# Side-chain substitutions in a minibinder against a DUF7768 domain-containing protein

The target was a DUF7768 domain-containing protein from Eubacteriales, possibly a single domain of it. Its site was a largely helical, hydrophobic surface, bordered by charged residues and the C-terminal loop.

Target sequence: MAMTYVCSPLSASTRAEMMANAARAGYYMSKAEQEFGDRAVAPHAVLPYILDDTIPEERALAMEFGMKLLSMSTRVVVFGSQISSGMDQEIRAAQNLGIPVFYRAGLQESLKCTEVVT

Starting 72-residue minibinder: GMSAEERKQVMIRKLQKKAVKVEAKMREVVGEKADYARTGSGGYTPEDLDNEYQQLQNYLAALREMIAAARQ

Modelled complex:
Amino acid sequence: MAMTYVCSPLSASTRAEMMANAARAGYYMSKAEQEFGDRAVAPHAVLPYILDDTIPEERALAMEFGMKLLSMSTRVVVFGSQISSGMDQEIRAAQNLGIPVFYRAGLQESLKCTEVVT
Amino acid sequence: GMSAEERKQVMIRKLQKKAVKVEAKMREVVGEKADYARTGSGGYTPEDLDNEYQQLQNYLAALREMIAAARQ
Repeated sequence: MAMTYVCSPLSASTRAEMMANAARAGYYMSKAEQEFGDRAVAPHAVLPYILDDTIPEERALAMEFGMKLLSMSTRVVVFGSQISSGMDQEIRAAQNLGIPVFYRAGLQESLKCTEVVT
Repeated sequence: GMSAEERKQVMIRKLQKKAVKVEAKMREVVGEKADYARTGSGGYTPEDLDNEYQQLQNYLAALREMIAAARQ
């Protein structure tokens, strides 16, 4: 099944800004689907809200599943010019797997957020 | 710990549980929009609620894709 992996910022100094980044990831998934036609996923916008990083087994599960999704993806789309260390790791992993990486402009405005599902 | 199959099932269960929560929130948004139509007031406008519903639909579709991937 063809799938687009969305790579965008998540980590921030405040919970409010982290939630805003997660909302932006939702917007980026829509933009990627519109451009490429395939279903988009943004694991960084989901996994931190269903797995607890302070529990080693759950942290390992999140990393394992994130890599599985990346490896199954037809392409990676990177949004924004600010590349975090986590994003860089995803980009390098995609390159090592021969998965095409595309770069697109990030969203400059705050969005109302659907992180109510947290 | 857990075997590979157990890790897969844990991931599927957590994703499914999240999808249920998203579906419930979507029903809440529909209800809020109906209440706004009846009273003419509320914290969010109908346009805000339509945007939120659309974002929730997109999020749910992504969750379903992740569940399908987890099963592989």

All structures and binding outcomes described here were computed, not measured.

At the start, the binder's first helix laid M11 and L15 against target F65 and nearby nonpolar residues, while binder R7 formed a salt bridge with target E64. From the second helix, binder M66 sat among target V41, P43, V46, L47, F65 and L69. Each mutant was made from the best design so far and compared with it. All substitutions were in the binder.

## 1. G43K+E52I+A70L

G43K+E52I+A70L greatly lowered predicted affinity. In the second helix, L70 still touched target F65 but lacked alanine's backbone hydrogen bond to target K68, and I52 rested on target T114, which glutamate had only grazed. Loop position 43 stayed off the interface. Binder K14 and Y59 also lost hydrogen bonds to the target backbone, although Q55 gained one. No single substitution could be blamed.

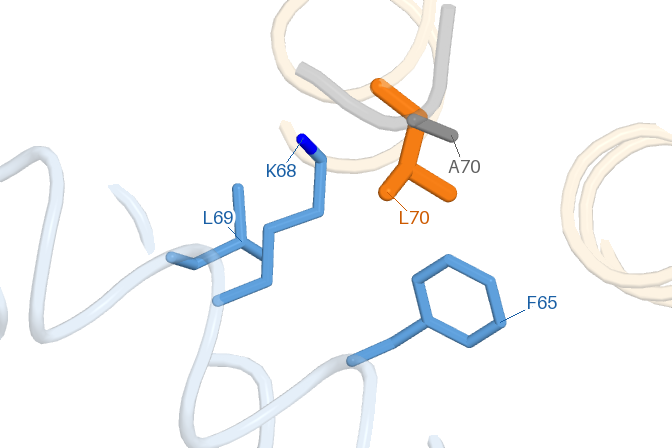
A70L beside target F65, K68 and L69, with the old side chain gray, the new one orange and target residues blue. The close-ups each come from a single predicted structure, whose polar contacts are dashed; the text counts only contacts that most of the models share.

## 2. K14L+Y44Q+A70L

The predicted consequence of K14L+Y44Q+A70L was greatly weakened binding. In the first helix, K14 had lain against target I50 and L51 and hydrogen-bonded to the I50 backbone, a bond that a leucine side chain cannot make. Binder loop residue Y44 had no lasting contact. The mutant could not be placed reliably on the target, so its new contacts were unknown.

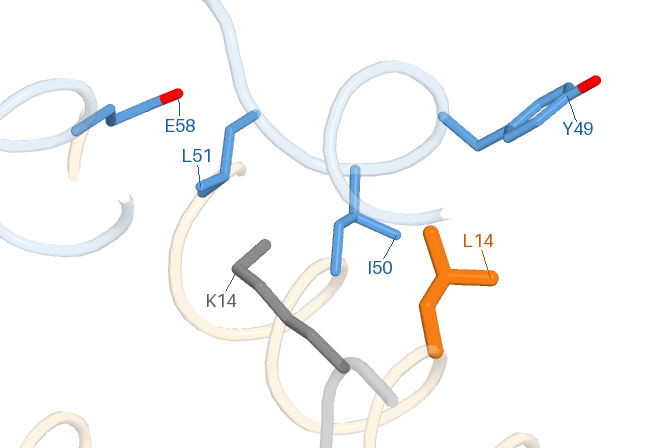
K14L with target Y49, I50, L51 and E58.

## 3. K18E+V22I+Q57K

In sum, K18E+V22I+Q57K was a large predicted setback. In the first helix, E18 kept lysine's contact with target I50 but lost the packing and backbone hydrogen bond at target V117, plausibly because a carboxylate cannot replace lysine as a donor. Binder positions 22 and 57 had no steady partner before or after. The binder shifted, and its D48 lost a salt bridge to target K112 while its E65 gained one to target R39.

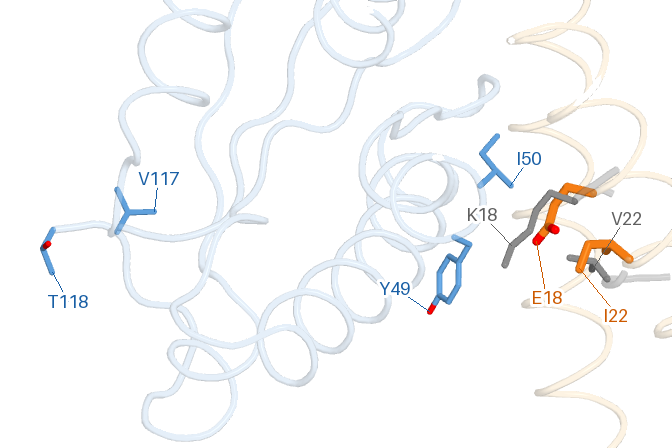
K18E and V22I with target Y49, I50, V117 and T118.

## 4. R7I+K18M+A70I

With R7I+K18M+A70I introduced, binding was predicted to weaken sharply. No dependable bound arrangement emerged. I7 could not reproduce arginine's salt bridge to target E64, nor M18 lysine's hydrogen bond to target V117, and I70 put a branched side chain where alanine had met target F65. Any of these could have contributed.

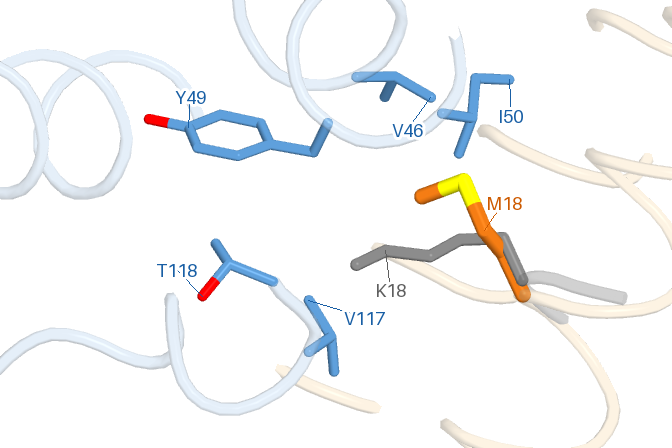
K18M laid onto the earlier design's pose, with target V46, Y49, I50, V117 and T118.

## 5. Y59R

In the Y59R mutant, the binder's modelled hold on the target was weaker. This second-helix tyrosine had rested on target V46 and hydrogen-bonded to the backbone of target A45. Arginine only brushed target V46 and Y49, apparently finding no replacement partner in this arrangement. The hydrogen bond from binder K18 to target V117 and the salt bridge from binder D48 to target K112 also disappeared.

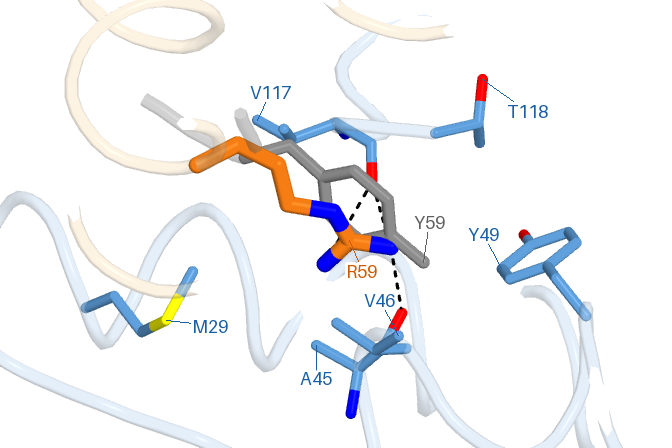
Y59R with target M29, A45, V46, Y49, V117 and T118.

## 6. A70L

A70L alone greatly lowered predicted affinity. Alanine had fitted against target F65 with its backbone hydrogen-bonded to target K68, whereas the leucine mutant had no trustworthy placement. That close backbone approach may have left too little room for a larger side chain, which could also have hurt mutants 1 and 2.

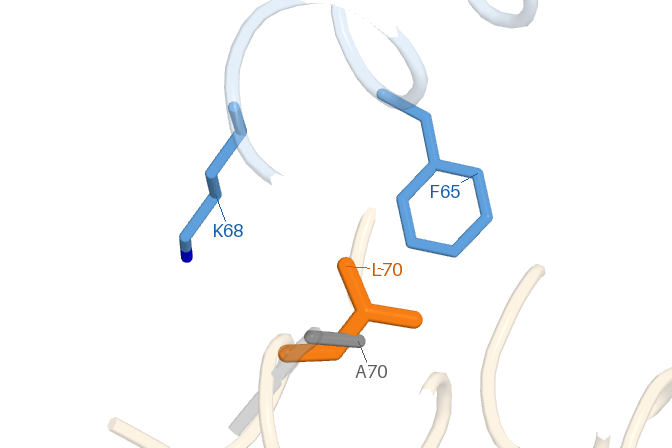
A70L with target F65 and K68.

## 7. K14L+N58W+E65R

The computed consequence of K14L+N58W+E65R was much weaker binding. L14 lost lysine's hydrogen bond and scarcely reached target I50 and L51. In the second helix, W58 traded a hydrogen bond to target S30 for packing against target A23, G26, Y27 and L107. R65 left target M3, R39 and V41 for a salt bridge with target E33. The binder shifted and its K18 and Y59 lost hydrogen bonds, losses the new contacts apparently could not offset. The start remained the best design so far.

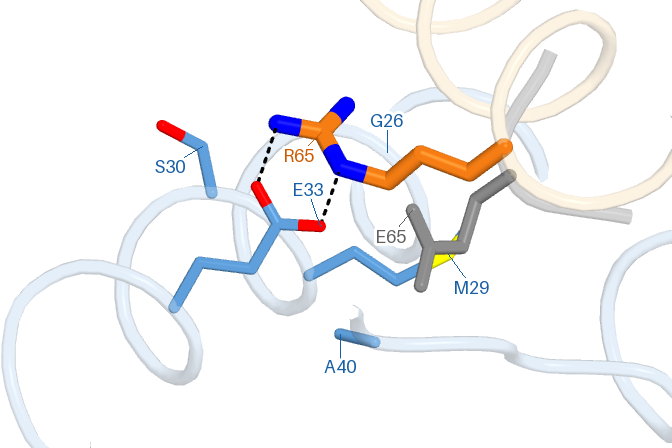
E65R with target G26, M29, S30, E33 and A40, the old binder laid onto the new pose.

## 8. K25R+Y59R+E65N

Overall, K25R+Y59R+E65N was a predicted improvement. In the first helix, R25 reached target T118, where lysine had made no steady contact. R59 gave up tyrosine's contacts for hydrogen bonds to target Y49 and T118. N65 stayed against target R39 and hydrogen-bonded to target E33 and the A40 backbone, a role suited to an amide that can both donate and accept.

The binder shifted, and its K14 let go of target I50. Since Y59R alone had been unfavorable, the accompanying substitutions may have helped arginine find its partners. All three were carried forward in the best design so far.

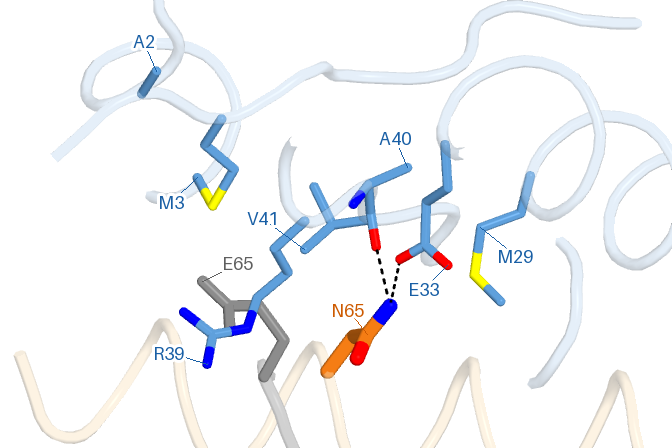
E65N with target M3, M29, E33, R39, A40 and V41.

## 9. R25D+L63F+Q72W

With R25D+L63F+Q72W introduced, binding was expected to stay about the same. D25 lost the contact with target T118. In the second helix, F63 kept target V46 and added Y49, while the terminal W72 lay against target F65, K68, L69 and M72, where glutamine had only skimmed target M1 and R39. Gains and losses may have cancelled, or each may have mattered little. None was kept.

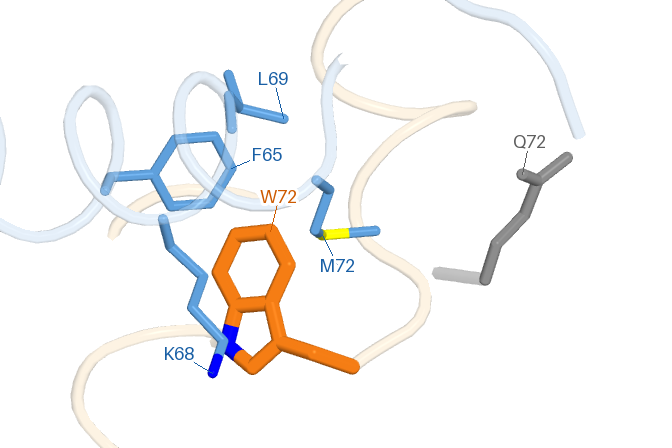
Q72W with target F65, K68, L69 and M72, the old binder laid onto the new pose.

## 10. G43K

In the G43K mutant, the predicted hold on the target was essentially unchanged. Neither glycine nor lysine at this binder loop position made lasting contact, which probably explained the tolerance for added bulk and charge. Glycine was retained.

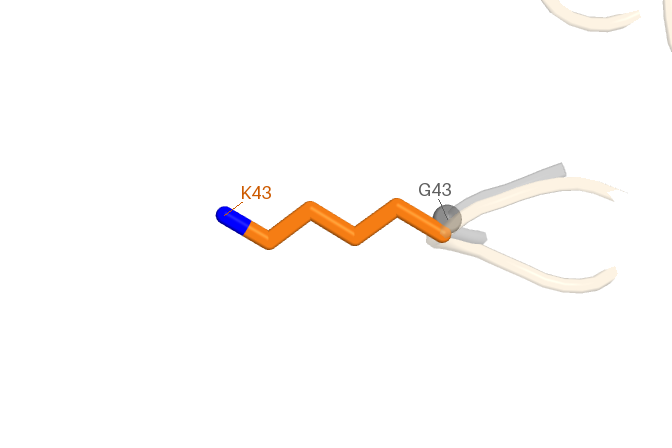
G43K, with no target residue close enough to be drawn.

## 11. M11N+R25S+E52Y

M11N+R25S+E52Y sharply reduced computed affinity. The complex could not be modelled with confidence. Binder M11 had nestled against target L61, A62 and F65, a nonpolar patch poorly suited to a short, polar asparagine. Binder R25 had touched target T118, and E52 had only grazed target T114 and V116. Loss of methionine was a plausible cause, though the bulky tyrosine could also have interfered.

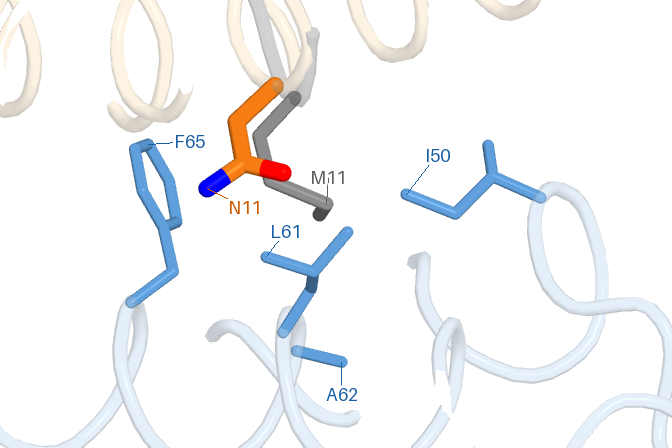
M11N laid onto the earlier design's pose, with target I50, L61, A62 and F65.

## 12. R25S

The predicted consequence of R25S was roughly preserved binding. Serine lost arginine's packing against target T118 and only brushed target V117, while binder Y44, E52 and A68 picked up target T114, V116 and R39, respectively. Arginine thus seemed dispensable, pointing to M11N, E52Y or both in the previous result. The best design so far kept R25.

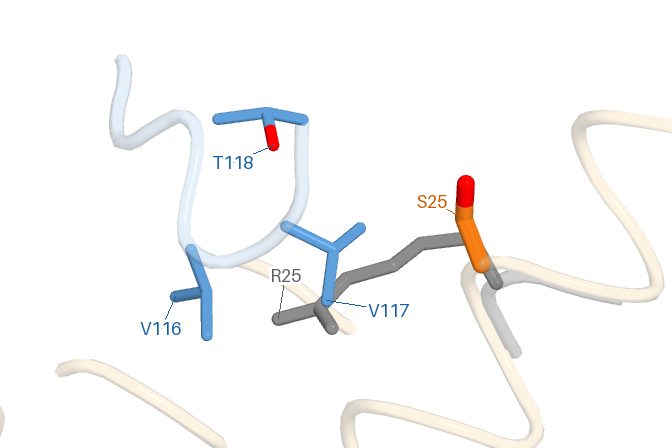
R25S with target V116, V117 and T118.

## 13. A70L

On this background, A70L amounted to a predicted improvement. Alanine had touched only target F65, whereas leucine also reached target K68 and L69. Binder R7, M11 and K14 gained packing against target F65, L47 and L51, respectively, although some contacts lapsed, including binder L15 with target F65 and binder M66 with target V41.

The same substitution had been very unfavorable in mutant 6. By now, however, the binder had shifted and A70 no longer made its backbone hydrogen bond to target K68, so there may have been room for leucine to cover more hydrophobic surface. A70L joined the best design so far.

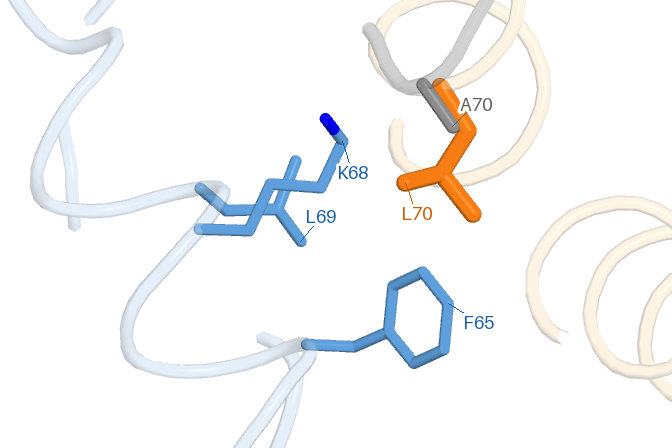
A70L with target F65, K68 and L69.

## 14. R7E+L56Y+L70I

With R7E+L56Y+L70I introduced, binding was predicted to weaken greatly. E7 replaced the salt bridge to target E64 with a nearby like charge. I70 kept target F65 but lost K68 and L69, perhaps because isoleucine branches closer to the backbone. In the second helix, Y56 made no steady contact where leucine had skimmed target E115 and T118. Binder R59 also lost its hydrogen bond to target T118. Repulsion and poorer packing were both plausible causes, and the mutant was set aside.

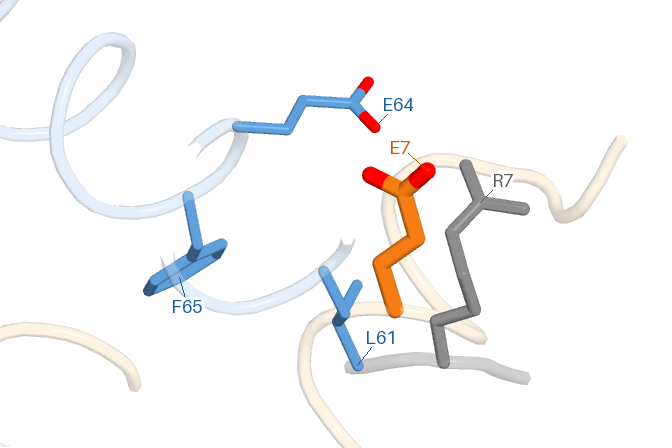
R7E with target L61, E64 and F65.

## 15. A69M

In the A69M mutant, the binder's modelled hold was far weaker. Near the end of the second helix, alanine had sat against target M3. Methionine instead met target E64, F65 and K68, with the binder in a different orientation. This suggested that the longer side chain did not fit the original space, and alanine stayed.

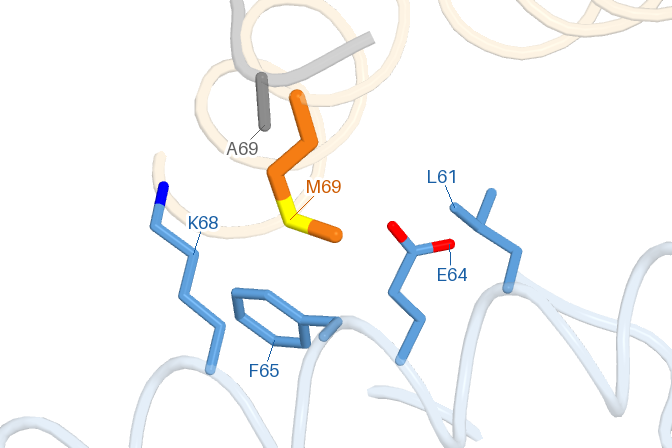
A69M with target L61, E64, F65 and K68, the old binder laid onto the new pose.

## 16. N65W

N65W greatly lowered predicted affinity. Asparagine's hydrogen bonds to target E33 and A40 vanished, and tryptophan lay against target F65 and K68 in a different binding arrangement. The large ring probably could neither fit that polar corner nor replace the amide's bonds. It was not kept.

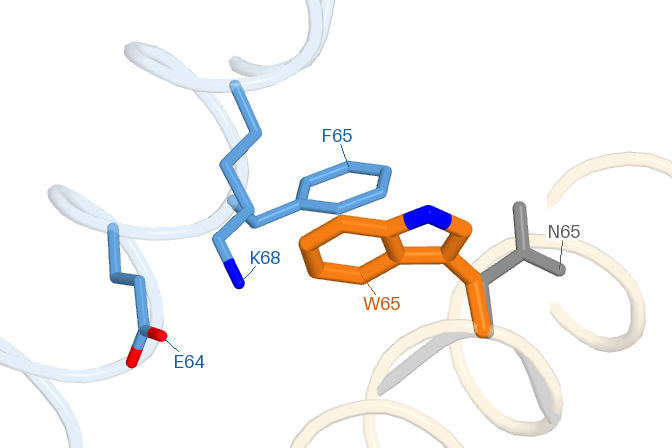
N65W with target E64, F65 and K68, the old binder laid onto the new pose.

## The resulting design and what the target favored

The overall best was mutant 13, carrying K25R+Y59R+E65N+A70L. It was predicted to bind far better than the start, with a confidently modelled interface.

Final sequence: GMSAEERKQVMIRKLQKKAVKVEARMREVVGEKADYARTGSGGYTPEDLDNEYQQLQNRLAALRNMIAALRQ

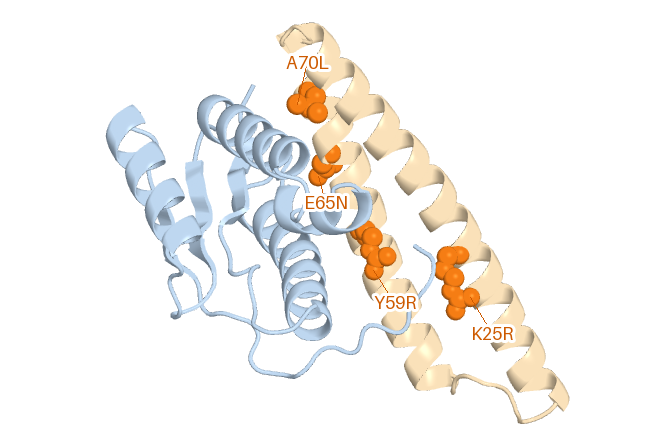
The whole final complex, with the target pale blue, the binder pale orange and side chains that differ from the start as orange spheres.

The predictions favored a hydrophobic center, with binder M11, L15, L63, M66 and L70 covering target V46, L47, I50, L61, F65 and L69. Around it, they favored matched polar groups: a positive residue at binder position 7 facing target E64, D48 facing target K112, and a small amide at 65 for target E33 and A40. Binder R59 hydrogen-bonded to target Y49 and T118 and paired with target E115, while the long lysines at binder positions 14 and 18 lay along target I50. Several of these preferences rested on contacts or grouped substitutions alone.

Context mattered: R59 was favored only in combination, and L70 only once K25R+Y59R+E65N was present. Binder positions 25 and 43 tolerated change. The predictions argued against bulky residues at binder positions 65 and 69 and, less directly, against acidic residues at 7 and 18, a short polar residue at 11, leucine at 14 and isoleucine at 70.